The target was a DUF1311 domain-containing protein from Pseudomonas.

Target sequence: MMALSGFTNERIPIVYRKASLILCLSCLPFLSQAADYDIKKYCAKVSESVGGSAQIELGCRDLEADAKAEIPAKNASPKILKYCDQVAKSVGGSYQILGGCIDQELEAQAQLDK

Starting antibody Fv, with VH and VL each numbered sequentially: VH: EVQLVQSGAEVKKPGASVKVSCKASGYTFTKYRMYWVRQAPGQGLEWIGEINIRRLSTNFNEKFKSRATLTVDTSTSTAYLELSSLRSEDTAVYYCARYLSEDYWGQGTLVTVSS VL: DIQMTQSPSSLSASVGDRVTITCKASQNIVFLLAWFQQKPGKAPKGLIYSAVFRDSGVPSRFSGSGSGTDFTLTISSLQPEDFATYYCQQRFNIPYTFGQGTKVEIK

The predicted pose of the binder on its target:
């Protein structure tokens, strides 16, 4: 009991509770494919989570479409794509999350290559 | 390098209009949206509205909807905010910003409204 | 309109301290939150987007976390150049509102 008490909020940081949705379930098909999220379905669920709103749903679709269009230009490796696909799917398949994850991984890889 | 360069400071009388320009460079202007934010002296940030340049569609904070106009000139890669029927409480620094994953901001344009 | 409430409104801290700023949304905004730094007389500068991703060139001592309604910006080891006002902004629904700001003072 004492050992578990030693792992309070400070030992298990917010990163684990929020960003640790990283342990996405196995999504084997994405290993060999470009991300193929259903923007309409994702944004419908986002809108539904706050009681339904056509304005929120339309805005969500616009932002997701813009994020999707940016993905090819990032030139992410298959390894980065596989990892970031898991992260994006943990929130229901979002291109905004995919794009941000790819950007972060590319920056980290650049640091490692120094 | 992405740059947003805004027009210079303006002094206006109540009831006048102002048009602030924001010239973009270093990226494909028509692929991204531009938004506008203002900051009154000593105050926080207030979102005015945005223009999706690809679709030429706009969204506004309802507070400004009747007085604000957002336009672009794609031949000069320049966005414009026009605010009409100015009041003293419109005195602020006006910023343009490009939204992407990351944000890029113009340097700001001080608009002073006084009698 | 979605209300964004930052805490604290201001703080004083020493170089090397861990600083935590919170931002609470009046409704679920998923991950659609950004953090900005603003120094006096300057335009805001992006720090974090989509709650957790650092903008290019932002030092690794800055991190963001949270989802839903509760979000946190952390500066792991405060530096003299981090003296600024910090803002959150939600990008879930128009108008894309900002928090009221948190002024961080060194000392």
């Amino acid at each position: 009991m004492m050992a578990l008490s030693g792992f309070t909020n400070e030992r298990i940081p917010i990163v684990y509770r929020k960003a640790s949705l990283i342990l996405c379930l196995s999504c084997l098909p994405f290993l060999s494919q470009a991300a193929d999220y259903d923007i309409k379905k994702y944004c419908a669920k986002v809108s539904e989570s706050v009681g339904g709103s056509a304005q929120i749903e339309l805005g969500c679709r616009d932002l997701e479409a813009d994020a999707k269009a940016e993905i090819p230009a990032k030139n992410a490796s298959p390894k980065i794509l596989k990892y970031c696909d898991q992260v994006a799917k943990s929130v229901g398949g979002s291109y905004q999350i995919l794009g941000g994850c790819i950007d972060q991984e590319l920056e980290a890889q650049a640091q490692l290559d120094k | 390098e992405v740059q947003l360069v805004q027009s210079g400071a303006e002094v206006k009388k109540p009831g006048a209009s102002v048009k602030v320009s924001c010239k973009a460079s270093g990226y494909t202007f028509t692929k991204y949206r531009m938004y506008w934010v203002r900051q009154a002296p000593g105050q926080g940030l207030e979102w005015i509205g945005e223009i999706n340049i690809r679709r030429l569609s706009t969204n506004f904070n309802e507070k400004f909807k009747s007085r604000a106009t957002l336009t672009v000139d794609t031949s000069t890669s320049t966005a414009y905010l026009e605010l009409s029927s100015l009041r003293s409480e419109d005195t602020a620094v006006y910023y343009c910003a490009r939204y992407l994953s990351e944000d890029y901001w113009g340097q700001g344009t001080l608009v002073t409204v006084s009698s | 309109d979605i209300q964004m409430t930052q805490s604290p409104s201001s703080l004083s801290a020493s170089v090397g301290d861990r600083v935590t700023i919170t931002c609470k949304a009046s409704q679920n905004i998923v991950f659609l939150l950004a953090w900005f730094q603003q120094k006096p007389g300057k335009a805001p500068k992006g720090l974090i987007y989509s709650a957790v991703f650092r903008d290019s060139g932002v030092p690794s001592r800055f991190s963001g976390s949270g989802s839903g309604t509760d979000f946190t910006l952390t500066i792991s080891s405060l530096q003299p150049e981090d003296f600024a006002t910090y803002y959150c902004q939600q990008r879930f629904n128009i108008p894309y509102t900002f928090g009221q700001g948190t002024k961080v003072e060194i000392k």

All structures and binding outcomes here were predicted from a computer model's scoring of the interface, and none was measured.

## Candidate 1: VH 32

Replacing Y with F at VH position 32, in CDR-H1, was predicted to be neutral. Both rings only grazed target E70, so the hydroxyl seemed dispensable. Elsewhere, VH R54 gained a salt bridge to E70 and VH R55 a hydrogen bond to the target's D62 backbone. The starting design remained the parent, the best so far and the basis for the next candidate.

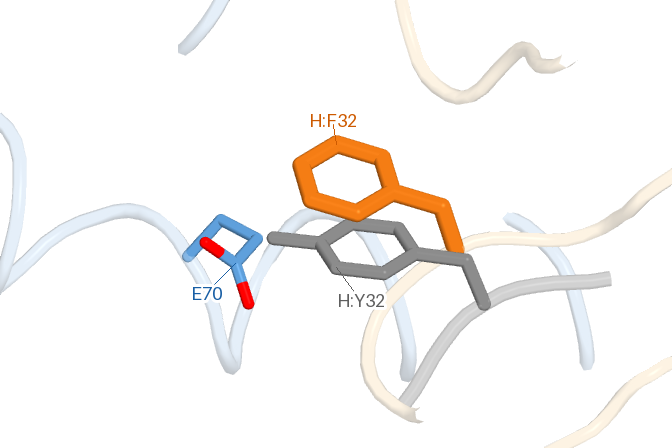
VH Y32F is shown near E70, with the old side chain gray, the new one orange and target residues blue, as in all the close-ups. Only one of the repeated predictions is pictured each time, with dashes for its possible hydrogen bonds; the text goes by what most predictions agree on, which may be fewer bonds.

## Candidate 2: VH 33 and 100, VL 93

This candidate combined R to H at VH position 33 (CDR-H1), L to R at VH position 100 (CDR-H3) and N to V at VL position 93 (CDR-L3). It was inferior by the score and was dropped.

VH R33 had formed a salt bridge with target D66, which the shorter, mostly uncharged histidine hardly reached. VL V93 still lay against target I56 but could not keep asparagine's hydrogen bond to target Q55. VH R100 added a salt bridge with target E70, but the two polar losses may have outweighed it.

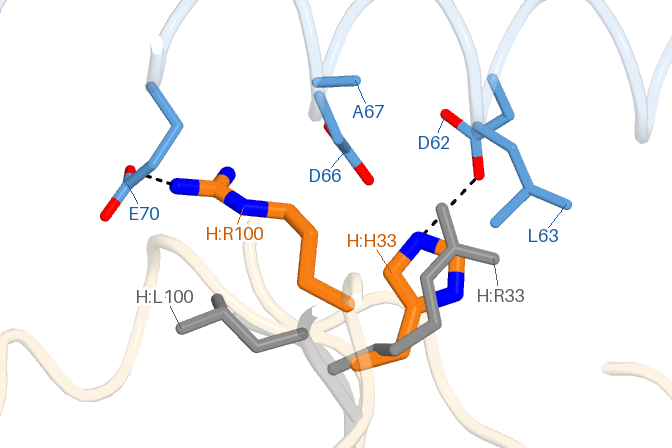
VH L100R and R33H are shown with target D62, L63, D66, A67 and E70.

## Candidate 3: VH 100

On its own, L to R at VH position 100 left predicted affinity about the same, and the parent stood. Leucine's packing against target E70 gave way to a salt bridge, apparently an even trade. This pointed to the other two replacements, or the combination, as the trouble in candidate 2.

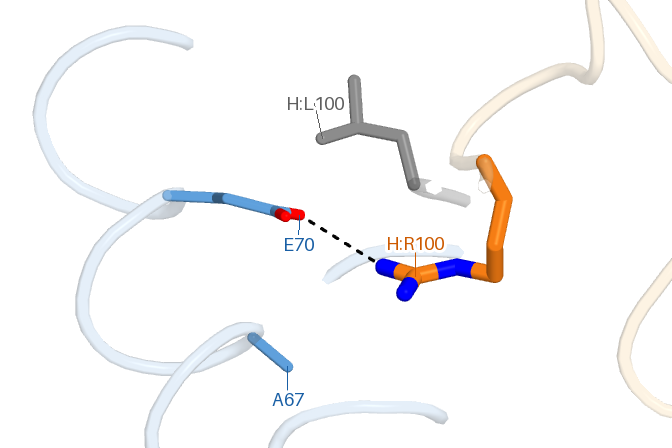
VH L100R is shown with target A67 and E70.

## Candidate 4: VL 31

Predicted affinity decreased with F to L at VL position 31, in CDR-L1. Phenylalanine had rested on target V91 and I97, while leucine made only glancing contact. Hydrophobicity alone seemed insufficient, and the ring's reach and broad face probably mattered. F31 was retained.

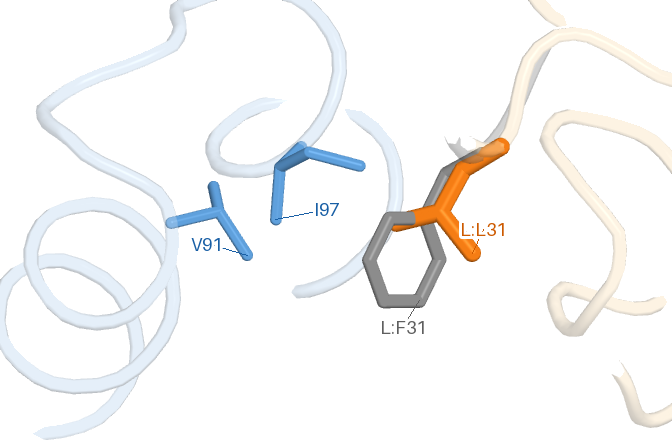
VL F31L is shown with target V91 and I97.

## Candidate 5: VL 31, 50 and 92

Three VL replacements came together: F to R at position 31, S to I at position 50 (CDR-L2) and F to S at position 92 (CDR-L3). The calculation strongly disfavored them, and they were discarded.

The complex could not be modelled reliably, so only the old contacts offered clues. F31 had covered target V91 and I97, F92 had covered target V46, V50 and I56, and S50 had just brushed I97. Putting polar side chains on two greasy patches was a plausible cause, though no single replacement could be blamed.

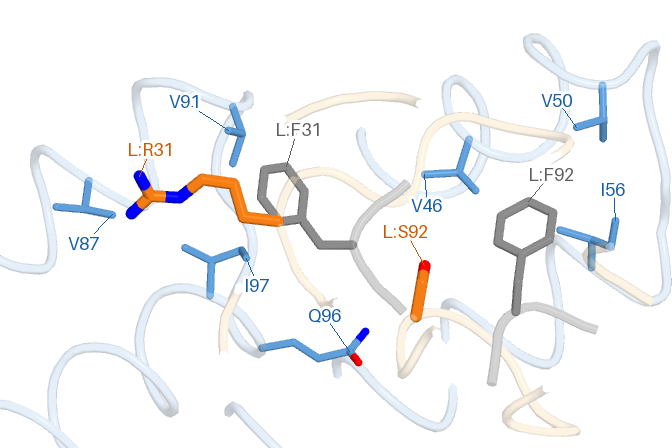
VL F31R and F92S are shown with target V46, V50, I56, V87, V91, Q96 and I97.

## Candidate 6: VH 54

R to S at VH position 54, in CDR-H2, was predicted to be harmless, though it did not displace the parent. The salt bridge to target D66 vanished, and serine found no lasting partner. Meanwhile, VH Y32 gained a hydrogen bond to target E70, and VH E102 came near the like-charged target D103. R54 was perhaps redundant because VH R33 also paired with D66.

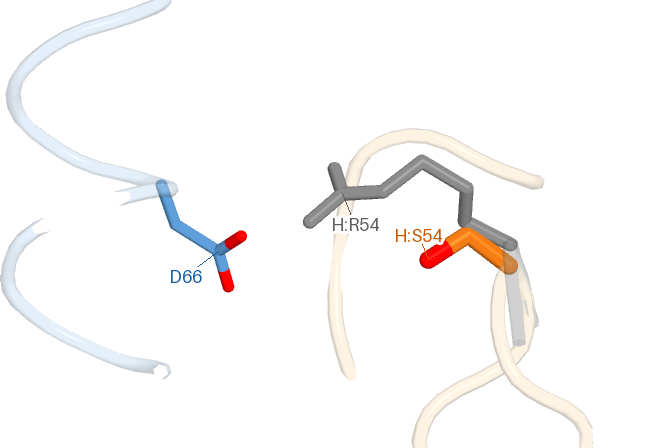
VH R54S is shown with target D66.

## Candidate 7: VH 34 and 100, VL 93

M to I at VH position 34 (CDR-H1), L to S at VH position 100 and N to L at VL position 93 were together predicted to be deleterious, and none was kept.

Neither residue at VH 34 engaged the target consistently. The small VH S100 lost most of leucine's contact with target E70, and VL L93 stayed on target I56 without the hydrogen bond to target Q55. The binder also shifted, and VH E102 approached target D103, a potentially repulsive pairing. Any of these could have contributed.

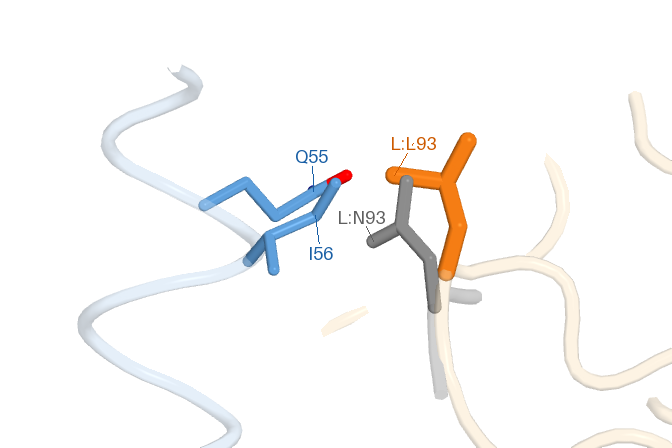
VL N93L is shown with target Q55 and I56.

## Candidate 8: VH 54 and 100, VL 49

Here the replacements were R to K at VH position 54, L to M at VH position 100 and Y to W at VL framework position 49. Predicted affinity fell sharply, so the parent stayed.

No trustworthy binding geometry emerged. In the parent, VH R54 had paired with target D66 and VH L100 had leaned on target E70, while VL Y49 had lain over target G100 and hydrogen-bonded to target D103. Tryptophan lacks that hydroxyl and may have been too bulky against the helix, but it was not tested alone.

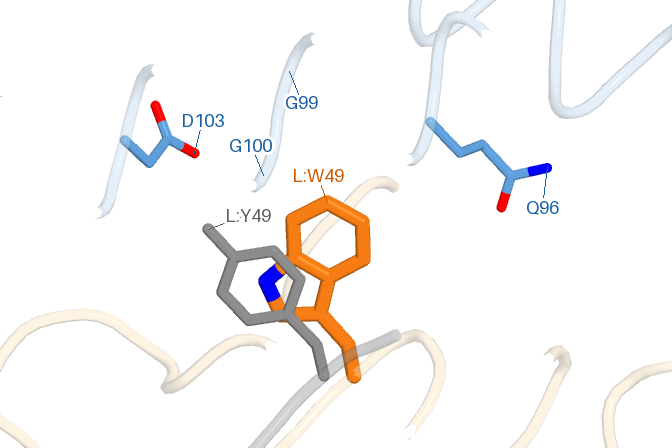
VL Y49W is shown with target Q96, G99, G100 and D103.

## Candidate 9: VH 99

The calculation favored Y to W at VH position 99, in CDR-H3, and this candidate became the parent. Both rings sat against target L63, but the larger indole probably buried more of that nonpolar side chain. VH Y32 also gained a hydrogen bond to target E70, although the same bond had brought no net benefit in candidate 6.

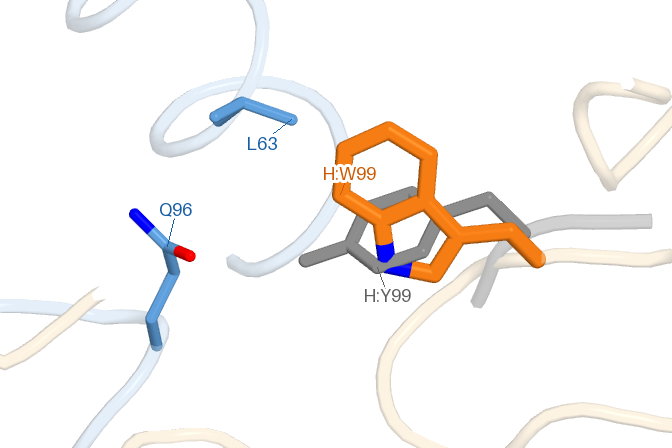
VH Y99W is shown with target L63 and Q96.

## Candidate 10: VH 100

L to A at VH position 100 was predicted to be harmful, and leucine stayed. In the new parent it had spanned target D66 and E70, whereas alanine scarcely reached E70. The hydrogen bond from VH Y32 to E70 and the salt bridge from VH R33 to target D62 also disappeared, although VH S101 gained a hydrogen bond to target D103. Since arginine had been tolerated here, side-chain length seemed more important than charge.

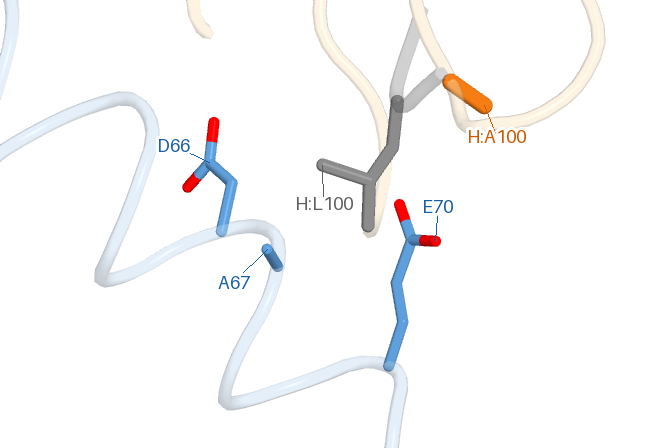
VH L100A is shown with target D66, A67 and E70.

## Candidate 11: VH 52

With N to R at VH position 52, in CDR-H2, the candidate was level with the parent by the score and was not adopted. Asparagine's hydrogen bond to target D66 became salt bridges to both D62 and D66, with added packing on D62. However, VH R33 lost its own bridge to D62. The arginines may have been competing for a patch already well supplied with positive charge.

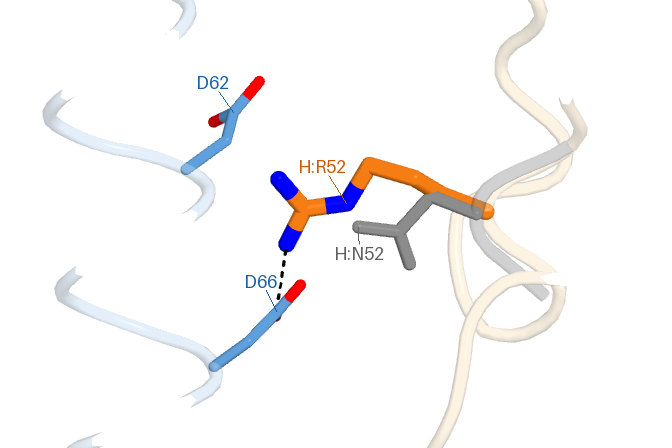
VH N52R is shown with target D62 and D66, the old binder laid onto the new pose.

## Candidate 12: VH 32 and 54, VL 49

Y to F at VH position 32, R to K at VH position 54 and Y to K at VL position 49 were jointly predicted to be neutral. The parent was unchanged.

VH F32 contacted target E70 without tyrosine's hydrogen bond, and VH K54 preserved the salt bridge to target D66. VL K49 gave up contact with target G100 but formed a salt bridge with D103, a reasonable substitute for the old hydrogen bond. Elsewhere, VL F31 gained contact with target V91, the backbone of VL R54 hydrogen-bonded to target Q104, and VH L100 came off E70. Gains and losses appeared to balance.

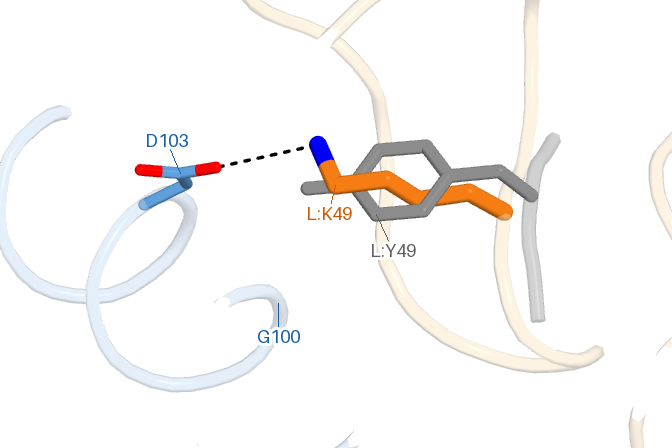
VL Y49K is shown with target G100 and D103.

## Candidate 13: VL 92

Predicted affinity hardly moved with F to L at VL position 92, and the replacement was not carried forward. Leucine lost target V46 but still covered V50 and I56, while VL F31 picked up target V91. Unlike position 31, this site seemed content with a smaller aliphatic side chain.

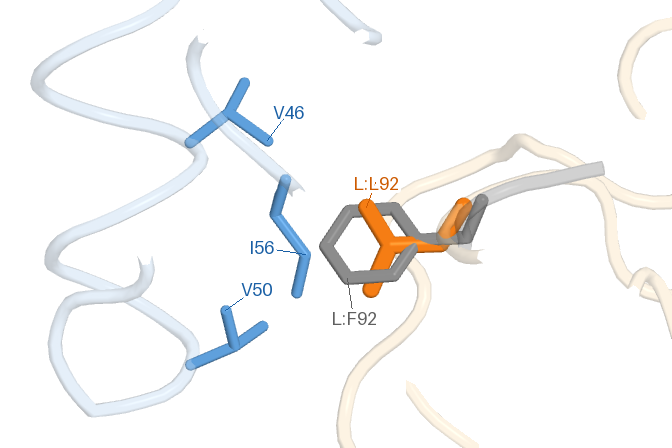
VL F92L is shown with target V46, V50 and I56.

## Candidate 14: VH 54, VL 31 and 53

This candidate carried R to K at VH position 54, F to Y at VL position 31 and F to L at VL position 53 (CDR-L2). It was far inferior by the score and was set aside.

Its placement on the target was too uncertain to interpret. In the parent, VL F31 had met target Q96 and I97, and VL F53 had covered target I97, G100, C101 and Q104. VH K54 had kept its bridge to target D66 in candidate 12, so suspicion fell on the added hydroxyl at VL 31, the lost ring at VL 53, or both.

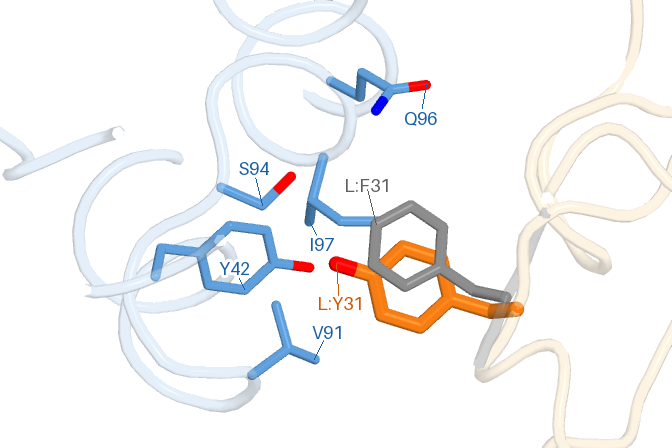
VL F31Y is shown with target Y42, V91, S94, Q96 and I97, the variant laid onto the parent's pose.

## Candidate 15: VL 96

Y to R at VL position 96, in CDR-L3, increased predicted affinity and gave a new parent. The contacts did not explain this: neither residue touched the target consistently, and VH Y32 actually lost its hydrogen bond to target E70. An effect on loop shape or a longer-range attraction to the acidic surface was conceivable.

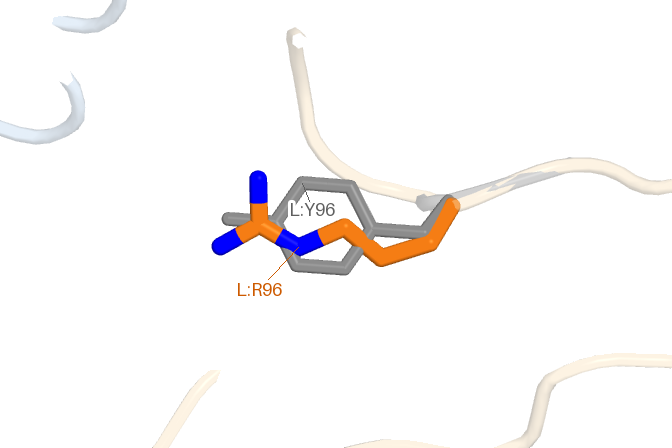
VL Y96R is shown with no target residue close enough to be drawn.

## Candidate 16: VL 53

F to S at VL position 53 was predicted to be severely deleterious, and phenylalanine was kept. The ring had lain across target I97, G100, C101 and Q104, and with serine the model found no dependable fit. Glycine leaves a shallow space on a helix that a flat ring can fill and serine cannot. This single replacement suggested that F53 was an anchor.

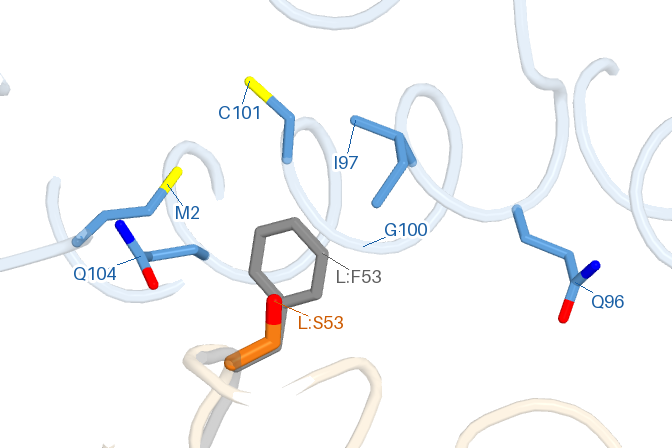
VL F53S is shown with target M2, Q96, I97, G100, C101 and Q104, the variant laid onto the parent's pose.

## Candidate 17: VH 31, VL 30 and 93

K to R at VH position 31 (CDR-H1), V to G at VL position 30 (CDR-L1) and N to D at VL position 93 were together predicted to be beneficial. All three passed into the new parent.

VH K31 had only skimmed target E70, whereas arginine formed a salt bridge with it. VL G30 gave up valine's faint contact with target V46. VL D93 kept both the hydrogen bond to target Q55 and the packing against I56. The new bridge was an appealing explanation, but no replacement was tested separately.

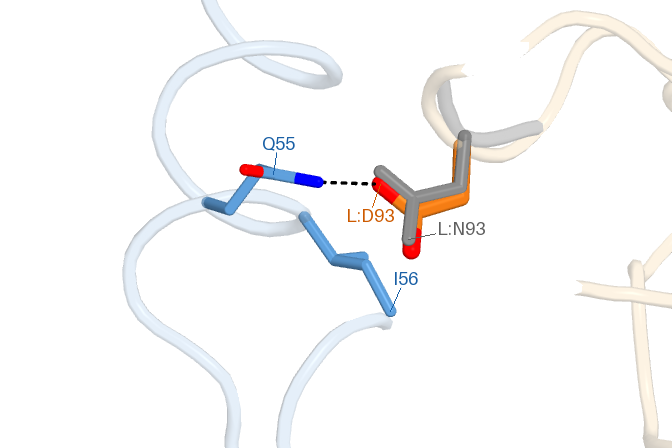
VL N93D is shown with target Q55 and I56.

## Candidate 18: VL 28

N to S at VL position 28, in CDR-L1, made no appreciable difference to predicted affinity, and the parent stood. Asparagine had rested against target V50, which the shorter serine only brushed. That contact apparently contributed little.

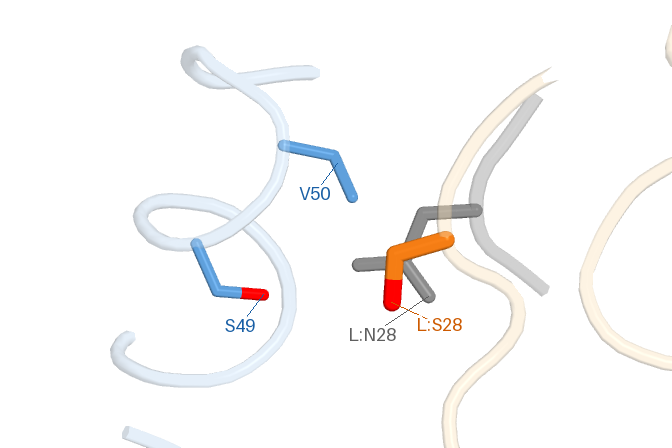
VL N28S is shown with target S49 and V50.

## The final design and the target's preferences

Candidate 17 was the best overall, far superior to the start by the score and with a confidently modelled interface. It carried K to R at position 31 and Y to W at position 99 in VH, plus V to G at position 30, N to D at position 93 and Y to R at position 96 in VL.

Final sequence: VH: EVQLVQSGAEVKKPGASVKVSCKASGYTFTRYRMYWVRQAPGQGLEWIGEINIRRLSTNFNEKFKSRATLTVDTSTSTAYLELSSLRSEDTAVYYCARWLSEDYWGQGTLVTVSS VL: DIQMTQSPSSLSASVGDRVTITCKASQNIGFLLAWFQQKPGKAPKGLIYSAVFRDSGVPSRFSGSGSGTDFTLTISSLQPEDFATYYCQQRFDIPRTFGQGTKVEIK

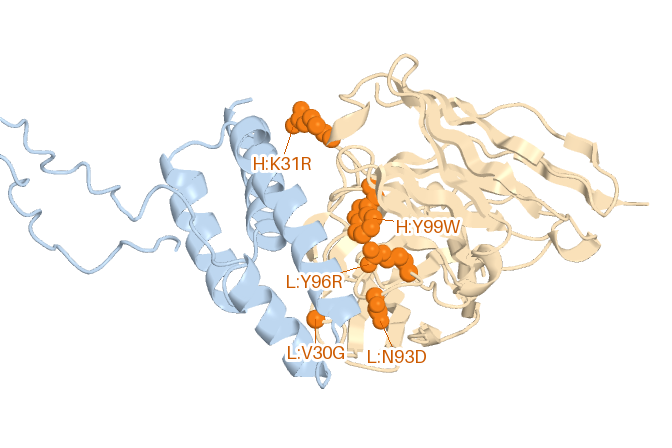
The whole final complex is shown with the target pale blue, the binder pale orange and the side chains that differ from the start as orange spheres.

On this largely helical site, the predictions favored positive charge from VH opposite the acidic residues: R31 at target E70, and R33 and R55 at target D62 and D66, supported by a hydrogen bond from N52. Adding an arginine at VH 52 or removing one at VH 54 changed little. VH 99 did best with tryptophan against target L63, and VH 100 called for a long side chain such as leucine or arginine.

In VL, the predictions favored phenylalanine at positions 31 and 53, around target I97 and G100, and either phenylalanine or leucine at 92, against target V50 and I56. Polar partners suited target D103 (Y, or possibly K, at VL 49) and target Q55 (N or D at VL 93), although these were varied only in combinations. Arginine at VL 96 helped for reasons that remained unclear.

The clearest things to avoid were smaller side chains at VL 31 and 53 and alanine at VH 100. Combinations that removed the VH R33 salt bridge or put a nonpolar residue at VL 93 were also disfavored by the calculation.